Student: The target is PTS sugar transporter subunit IIA, from Bacteria candidate phyla.

Target sequence: MDLKLADRLSPETVITNLKAREKMGAIREIAEHLVKKGLILNNEEFLRAIDNRENLESTGIGDGIAIPHAKTDAVRDLILTLAISKAGVDFEAVDGKPSHIIFMIVSPDSHKGEYIRILARLSKLVRKKGFKDRLLEARSKAEIIDVIRGLE

Starting minibinder: SEEEEEAAELLREEIMSMTENAVKYLEEDYDEEAAQRILKKIEKLMEKKLFAKAFRTLLIDMGEVVENN

The predicted pose of the binder on its target:
Amino acid sequence: MDLKLADRLSPETVITNLKAREKMGAIREIAEHLVKKGLILNNEEFLRAIDNRENLESTGIGDGIAIPHAKTDAVRDLILTLAISKAGVDFEAVDGKPSHIIFMIVSPDSHKGEYIRILARLSKLVRKKGFKDRLLEARSKAEIIDVIRGLE
Amino acid sequence: SEEEEEAAELLREEIMSMTENAVKYLEEDYDEEAAQRILKKIEKLMEKKLFAKAFRTLLIDMGEVVENN
């Protein structure tokens, strides 16, 4: 497998400091950013899909990380978005801690295999020592992408 | 309630689908025995309706298998 997370990110899908402080606000801030960048085929369907998924149960996995996700044909290809929250977002995470690193994954149904491979790579990446600190210290979208590239 | 049971069924379907895809991926490229242990662990969490914990566990355990290979 030749998947590189850094190749799935661009300045358009990186948010250097998310302003929302709670789960649904954060998800909507990220989603509206993607809509503004013209990356979404159907805005209402997209917003509904990501809202519906997070309302089922939180995707805050703990240790400062959340992975909001949805399957929807409102996107043509899998979109990986990385949002940094220096203040932290109450994502209702399983460990009760705020989330600072939020990876949003949205994909059409036709990309099931790619979706799982992205999750596997993310799982490996977030275990790297200093991963969160290096991202929180980064001061630009390019620097964030370089941190990801150096650690994967 | 009916709404709570419907939500639980949707989560169960999603997490089991993700788990099946993860197991297939891990069996093909990494470690079949570890993949089966993950499957059994997730199934037990799903029986208890611990959906958020199951999602987290799937991610963590998958990452361990990938890292160790």
């Amino acid at each position: 497998m030749d998947l590189k997370l850094a190749d799935r990110l661009s300045p358009e899908t990186v948010i250097t400091n998310l302003k929302a402080r709670e789960k649904m606000g954060a998800i909507r801030e990220i989603a509206e950013h993607l809509v503004k960048k013209g990356l979404i085929l159907n805005n209402e369907e997209f917003l509904r899909a990501i809202d519906n998924r997070e309302n089922l149960e939180s995707t805050g996995i703990g240790d400062g990380i959340a992975i909001p996700h949805a399957k929807t044909d409102a996107v043509r290809d899998l979109i990986l978005t990385l949002a940094i929250s220096k203040a932290g977002v109450d994502f209702e995470a399983v460990d009760g801690k705020p989330s600072h690193i939020i990876f949003m994954i949205v994909s059409p149904d036709s990309h099931k295999g790619e979706y799982i491979r992205i999750l596997a790579r993310l799982s490996k990446l977030v275990r790297k020592k200093g991963f969160k600190d290096r991202l929180l210290e980064a001061r630009s979208k390019a620097e964030i992408i370089d941190v990801i590239r150096g650690l994967e | 309630s009916e709404e709570e049971e419907e939500a639980a069924e949707l989560l169960r379907e999603e997490i089991m689908s993700m788990t099946e895809n993860a197991v297939k991926y891990l069996e093909e490229d990494y470690d079949e025995e570890a993949a089966q242990r993950i499957l059994k662990k997730i199934e037990k969490l799903m029986e208890k309706k611990l959906f958020a914990k199951a999602f987290r566990t799937l991610l963590i355990d998958m990452g361990e298998v990938v890292e160790n290979n």

All structures and all shifts in binding discussed here are computed predictions, with no measurement to confirm them.

How does the binder replacement N21G fare?

Tutor: It outperforms the starting design in silico and becomes the parent sequence, on which the next candidate is built. N21, in binder helix 1, rests against target I116, which glycine only grazes. Elsewhere, binder A22 loses I116, binder F55 gains target I67, and the backbone hydrogen bond to target S123 passes from binder L59 to G63. Removing the side chain may let the helices settle more favorably.

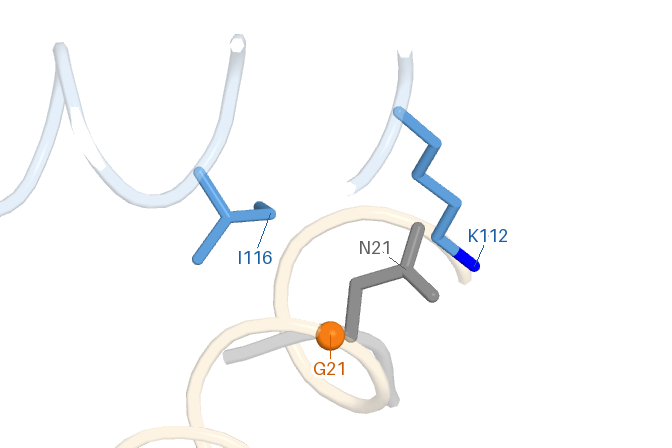
N21G beside target K112 and I116, with the old side chain gray, the new residue orange and target residues blue. In every panel, a dashed line is a polar contact in that particular model; the text counts only contacts that most of the models share.

Student: What about L10R, also in helix 1?

Tutor: This candidate ranks lower than the parent sequence, so L10 stays. Leucine makes a hydrophobic contact with target L56, whereas arginine finds no lasting partner. Binder F51 and F55 gain contacts with target E57 and T59, respectively, but binder A52 loses its backbone hydrogen bond to E57. A charged side chain seems a poor match for L56.

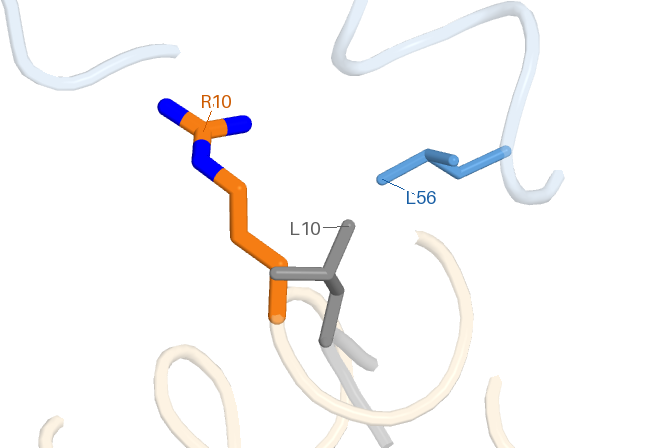
L10R with target L56.

Student: And F51Q, in helix 3?

Tutor: It ranks far lower and is dropped. Binder F51 only brushes target E57, yet the glutamine variant cannot be placed reliably on the target. So slight a contact doesn't explain the result; perhaps the ring supports the binder's own fold.

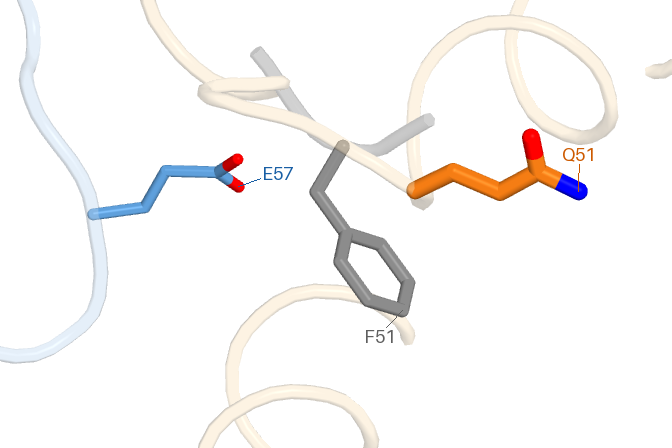
F51Q overlaid on the parent's pose, near target E57.

Student: What does E14I do?

Tutor: It underperforms heavily in silico. From helix 1, E14 lies against target R53, forms a salt bridge with it and hydrogen bonds to target H69. Isoleucine can make neither polar interaction, which may be why no dependable complex emerges. Glutamate stays.

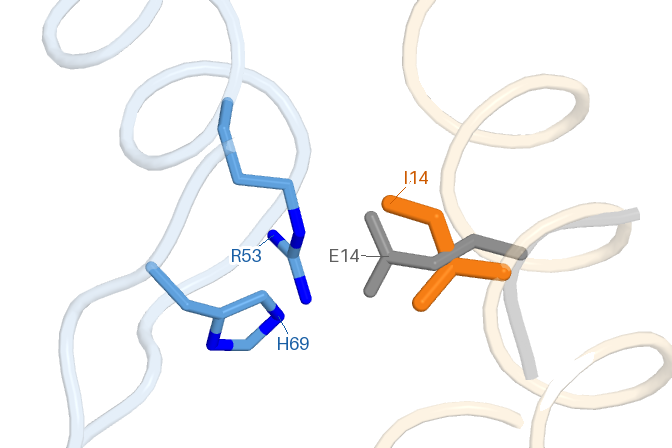
E14I overlaid on the parent's pose, with target R53 and H69.

Student: How does R56L compare?

Tutor: It ranks lower and is set aside. R56, in helix 3, packs against target I61, hydrogen bonds to its backbone and forms a salt bridge with target D63. Leucine hardly reaches I61, and binder F55 and L59 both lose target I67, although L59 regains its backbone bond to target S123. This target loop appears to suit arginine's length and charged tip.

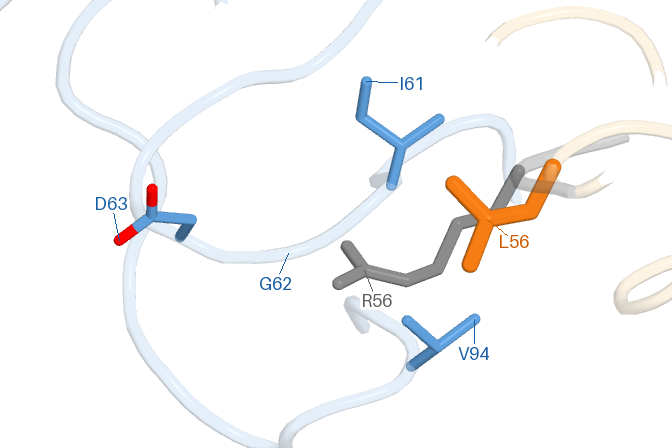
R56L with target I61, G62, D63 and V94.

Student: What happens next door with F55I?

Tutor: The candidate ranks far below the parent sequence. The F55 ring sits against target I61, I67 and H69, and with isoleucine the binder's placement becomes uncertain. Hydrophobicity alone seems insufficient: a smaller, branched side chain probably cannot span the same surface.

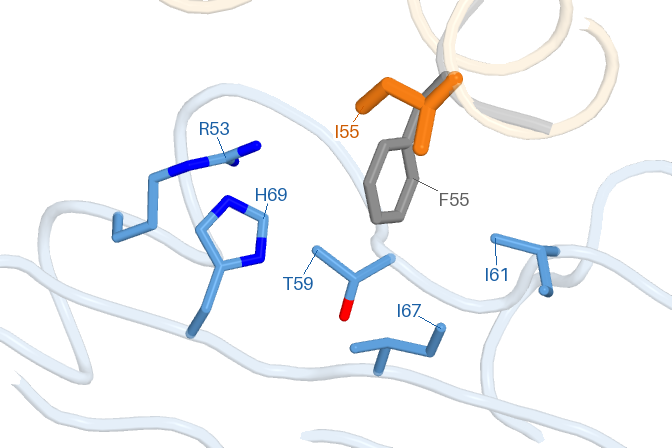
F55I among target T59, I61, I67 and H69.

Student: And adding a methyl group with G63A?

Tutor: That underperforms in silico, so glycine remains. G63, in helix 3, hydrogen bonds through its backbone to target S123. Alanine packs against that serine instead, while the bond shifts to binder L59, which loses its packing with target I67 and S123. Glycine may allow a close approach that even a methyl group disturbs.

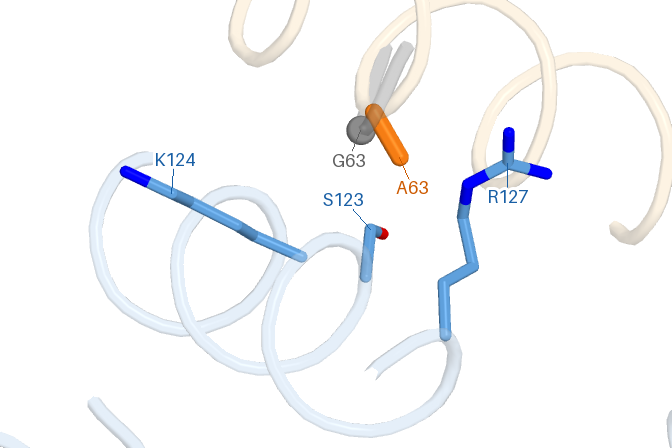
G63A with target S123, K124 and R127.

Student: Where does L59R rank?

Tutor: Much lower than the parent sequence. L59, in helix 3, nestles against target I67, L119 and S123, while the arginine variant has no well-defined docking position. The likely difficulty is fitting a long, charged side chain into a mostly hydrophobic patch.

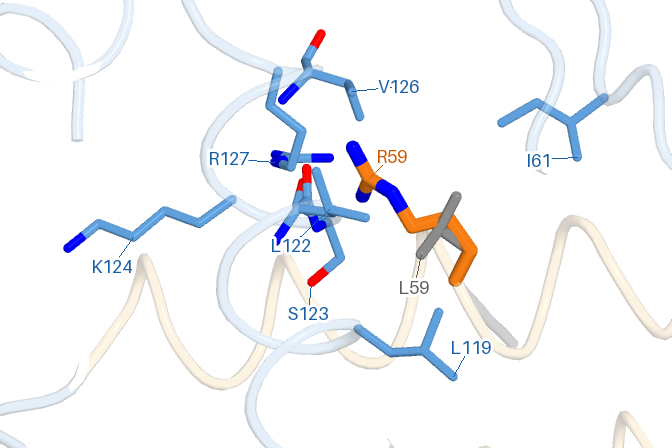
L59R overlaid on the parent's pose, near target I61, L119, L122 and S123.

Student: Back in helix 1, what comes of Y25S?

Tutor: It underperforms by a wide margin in silico. Tyrosine covers target I116, R117 and A120, and serine holds no consistent contact. Binder F55 also loses target I67, though binder L59 picks up a backbone bond to target S123. Serine is presumably too short to replace a broad ring lying along that target helix.

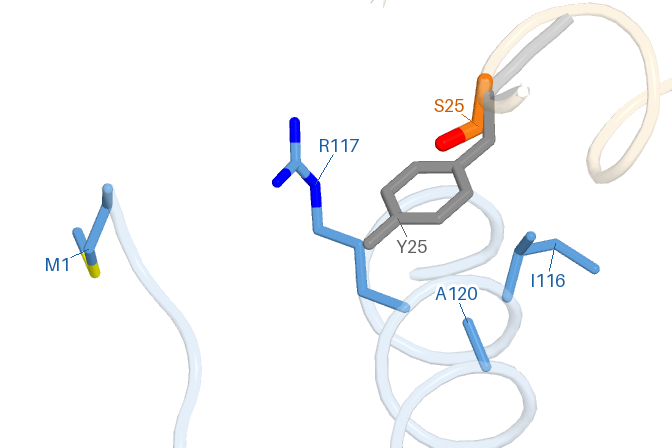
Y25S with target I116, R117 and A120.

Student: What about a different ring at 55, with F55H?

Tutor: This ranks far lower, and F55 is retained. No trustworthy arrangement replaces the one in which phenylalanine meets target I61, I67 and H69. Histidine is aromatic, but smaller and more polar. Taken with F55I, this suggests the site favors a side chain both broad and nonpolar.

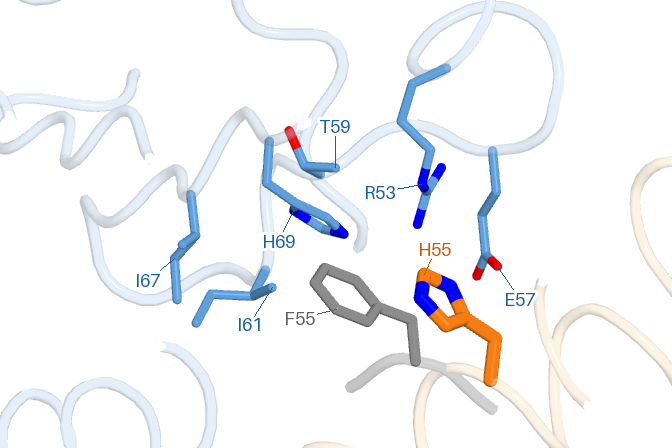
F55H among target T59, I61, I67 and H69.

Student: How does M62Q do?

Tutor: In silico, it underperforms severely. M62, in helix 3, touches target A120, and the glutamine variant finds no convincing placement. The side chains are similar in length, so the cost plausibly comes from putting a polar amide where methionine offers a nonpolar surface.

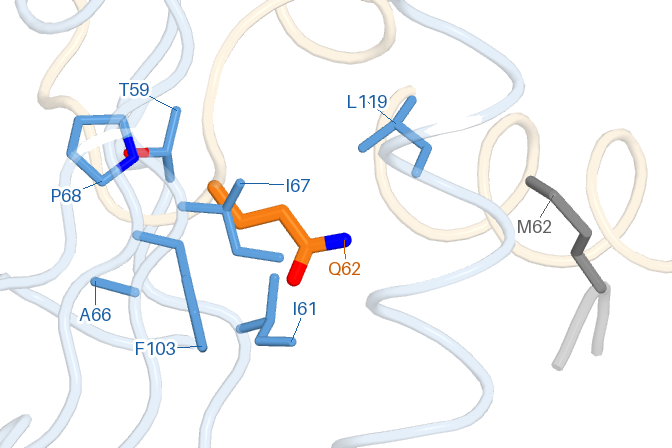
M62Q overlaid on the parent's pose, with target I61, I67 and L119.

Student: And A52L?

Tutor: It ranks higher, so the parent sequence now carries N21G/A52L. At this helix 3 position, alanine contacts only target E57, through packing and a backbone hydrogen bond. Leucine keeps both and extends to target S58, T59 and V94. The wider coverage of these loops probably outweighs the contact that binder L59 loses with target I67.

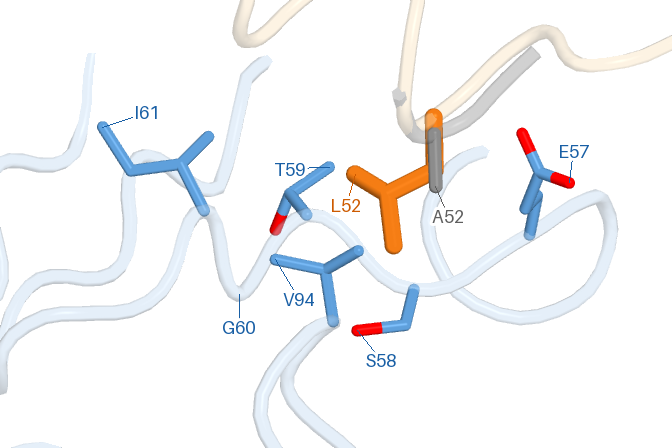
A52L with target E57, S58, T59 and V94.

Student: What does E64W do on that background?

Tutor: It ranks far lower and is discarded. E64, in helix 3, leans against target R127, and with tryptophan the predicted complex is unreliable. That contact alone doesn't establish a cause. The bulky ring may be hard to accommodate, or the lost negative charge may matter.

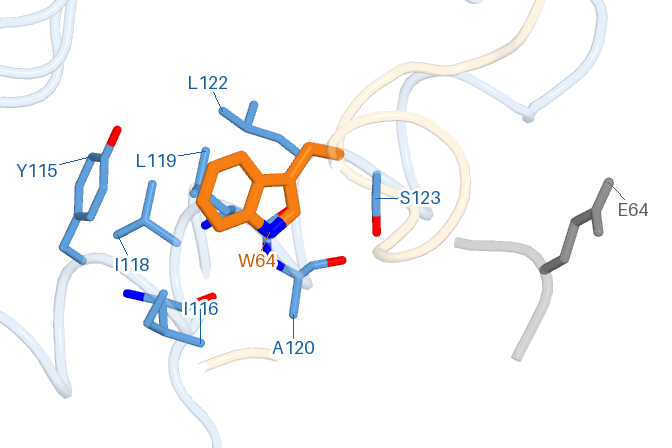
E64W overlaid on the parent's pose, with target Y115, L119 and S123.

Student: How about L59H?

Tutor: The parent sequence greatly outperforms it in silico. L59 now packs against target L119 and S123, and histidine leaves the binder without a clear position. As with arginine, a more polar side chain of a different shape seems ill suited to the surface around L119.

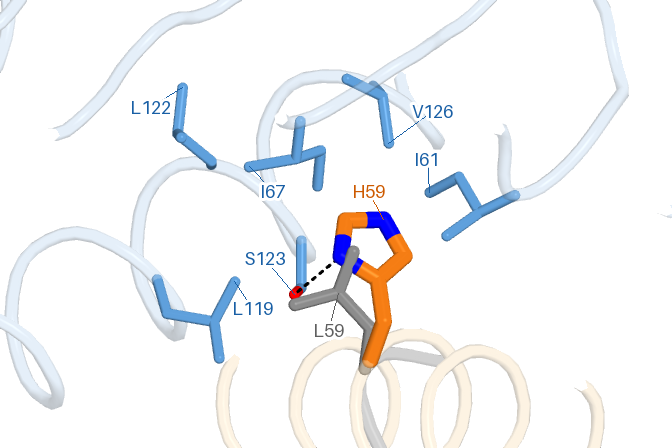
L59H with target I61, I67, L119 and S123.

Student: What does G63A give now that L52 is present?

Tutor: A far lower rank, so glycine again stays. Alanine trades the backbone hydrogen bond to target S123 for packing on S123 and R127. Binder R56 gains target V94, binder L59 gains target I61, and binder E67 replaces E64 against target R127. These added contacts evidently don't compensate, which again suggests that glycine's close fit matters.

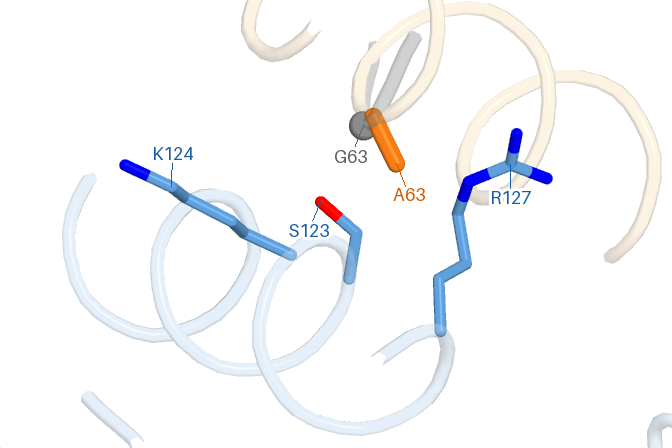
G63A beside target S123, K124 and R127.

Student: What is the result of E14K?

Tutor: This replacement underperforms sharply in silico, and E14 is kept. Glutamate pairs with target R53 and hydrogen bonds to target H69, whereas the lysine variant yields no reliable complex. Lysine would bring a positive charge close to R53. Together with E14I, this points to a need for an acidic side chain here.

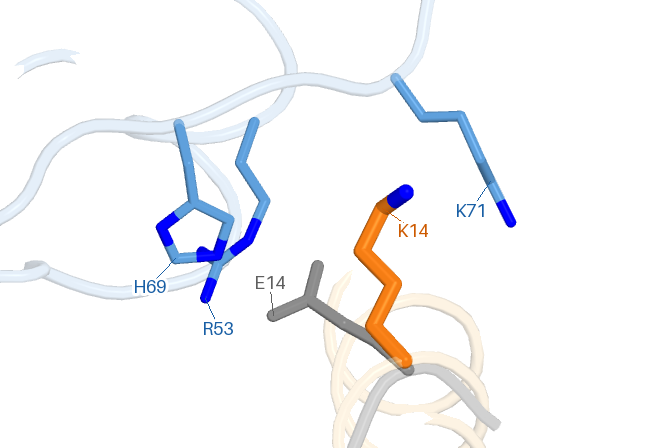
E14K overlaid on the parent's pose, with target R53, H69 and K71.

Student: And V66L?

Tutor: This candidate outperforms the parent sequence in silico and is kept. Valine, in helix 3, only skims target K124, while the longer leucine packs against both A120 and K124. Binder M62 also gains target S123, and binder E64 loses target R127, so that contact appears dispensable. Leucine's extra reach likely improves the fit along the target helix.

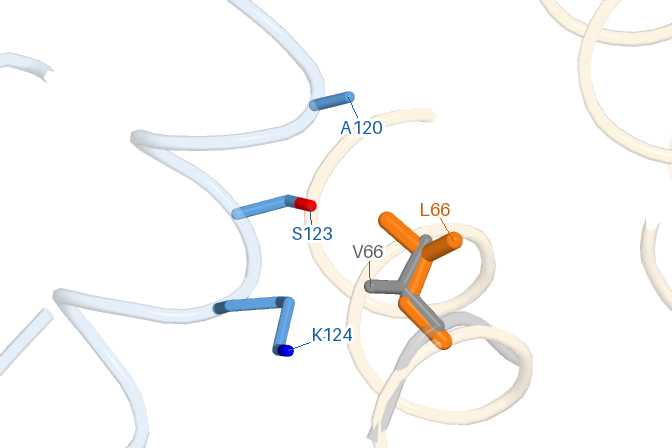
V66L with target A120, S123 and K124.

Student: Which design is best overall?

Tutor: The one carrying N21G/A52L/V66L. It ranks far higher than the starting design, and its interface is predicted with confidence.

Final sequence: SEEEEEAAELLREEIMSMTEGAVKYLEEDYDEEAAQRILKKIEKLMEKKLFLKAFRTLLIDMGEVLENN

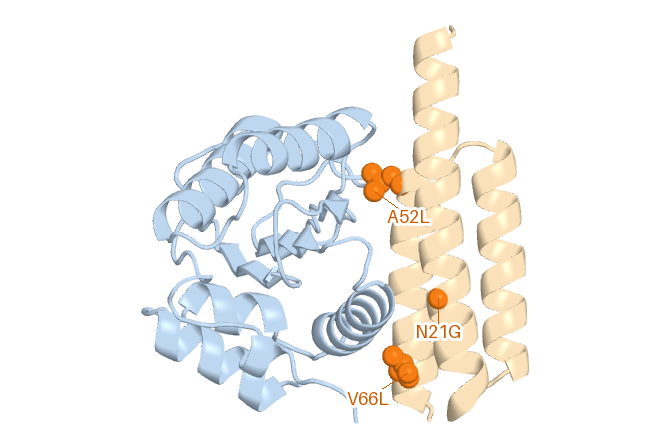
The final complex, with the target pale blue, the binder pale orange and the N21G/A52L/V66L positions as orange spheres.

Student: What does this target want from a binder?

Tutor: The predictions favor two helices that combine nonpolar packing with well-placed charges. In binder helix 1, that means leucine at 10 against target L56, glutamate at 14 for target R53 and H69, glycine at 21 near target I116, and a broad ring at 25 over target I116, R117 and A120.

In binder helix 3, they favor phenylalanine at 55 against target I61, I67 and H69, and arginine at 56 for the target's I61 backbone and D63. Nonpolar side chains at 59 and 62, with glycine at 63, suit the target helix around S123. Leucines at 52 and 66 extend the packing at either end, toward the target's E57 loop and its A120 and K124.

They disfavor polar replacements at binder positions 10, 51, 55, 59 and 62, smaller side chains at 25 and 55, losing the charges at 14 and 56, tryptophan at 64, and even a methyl group at 63.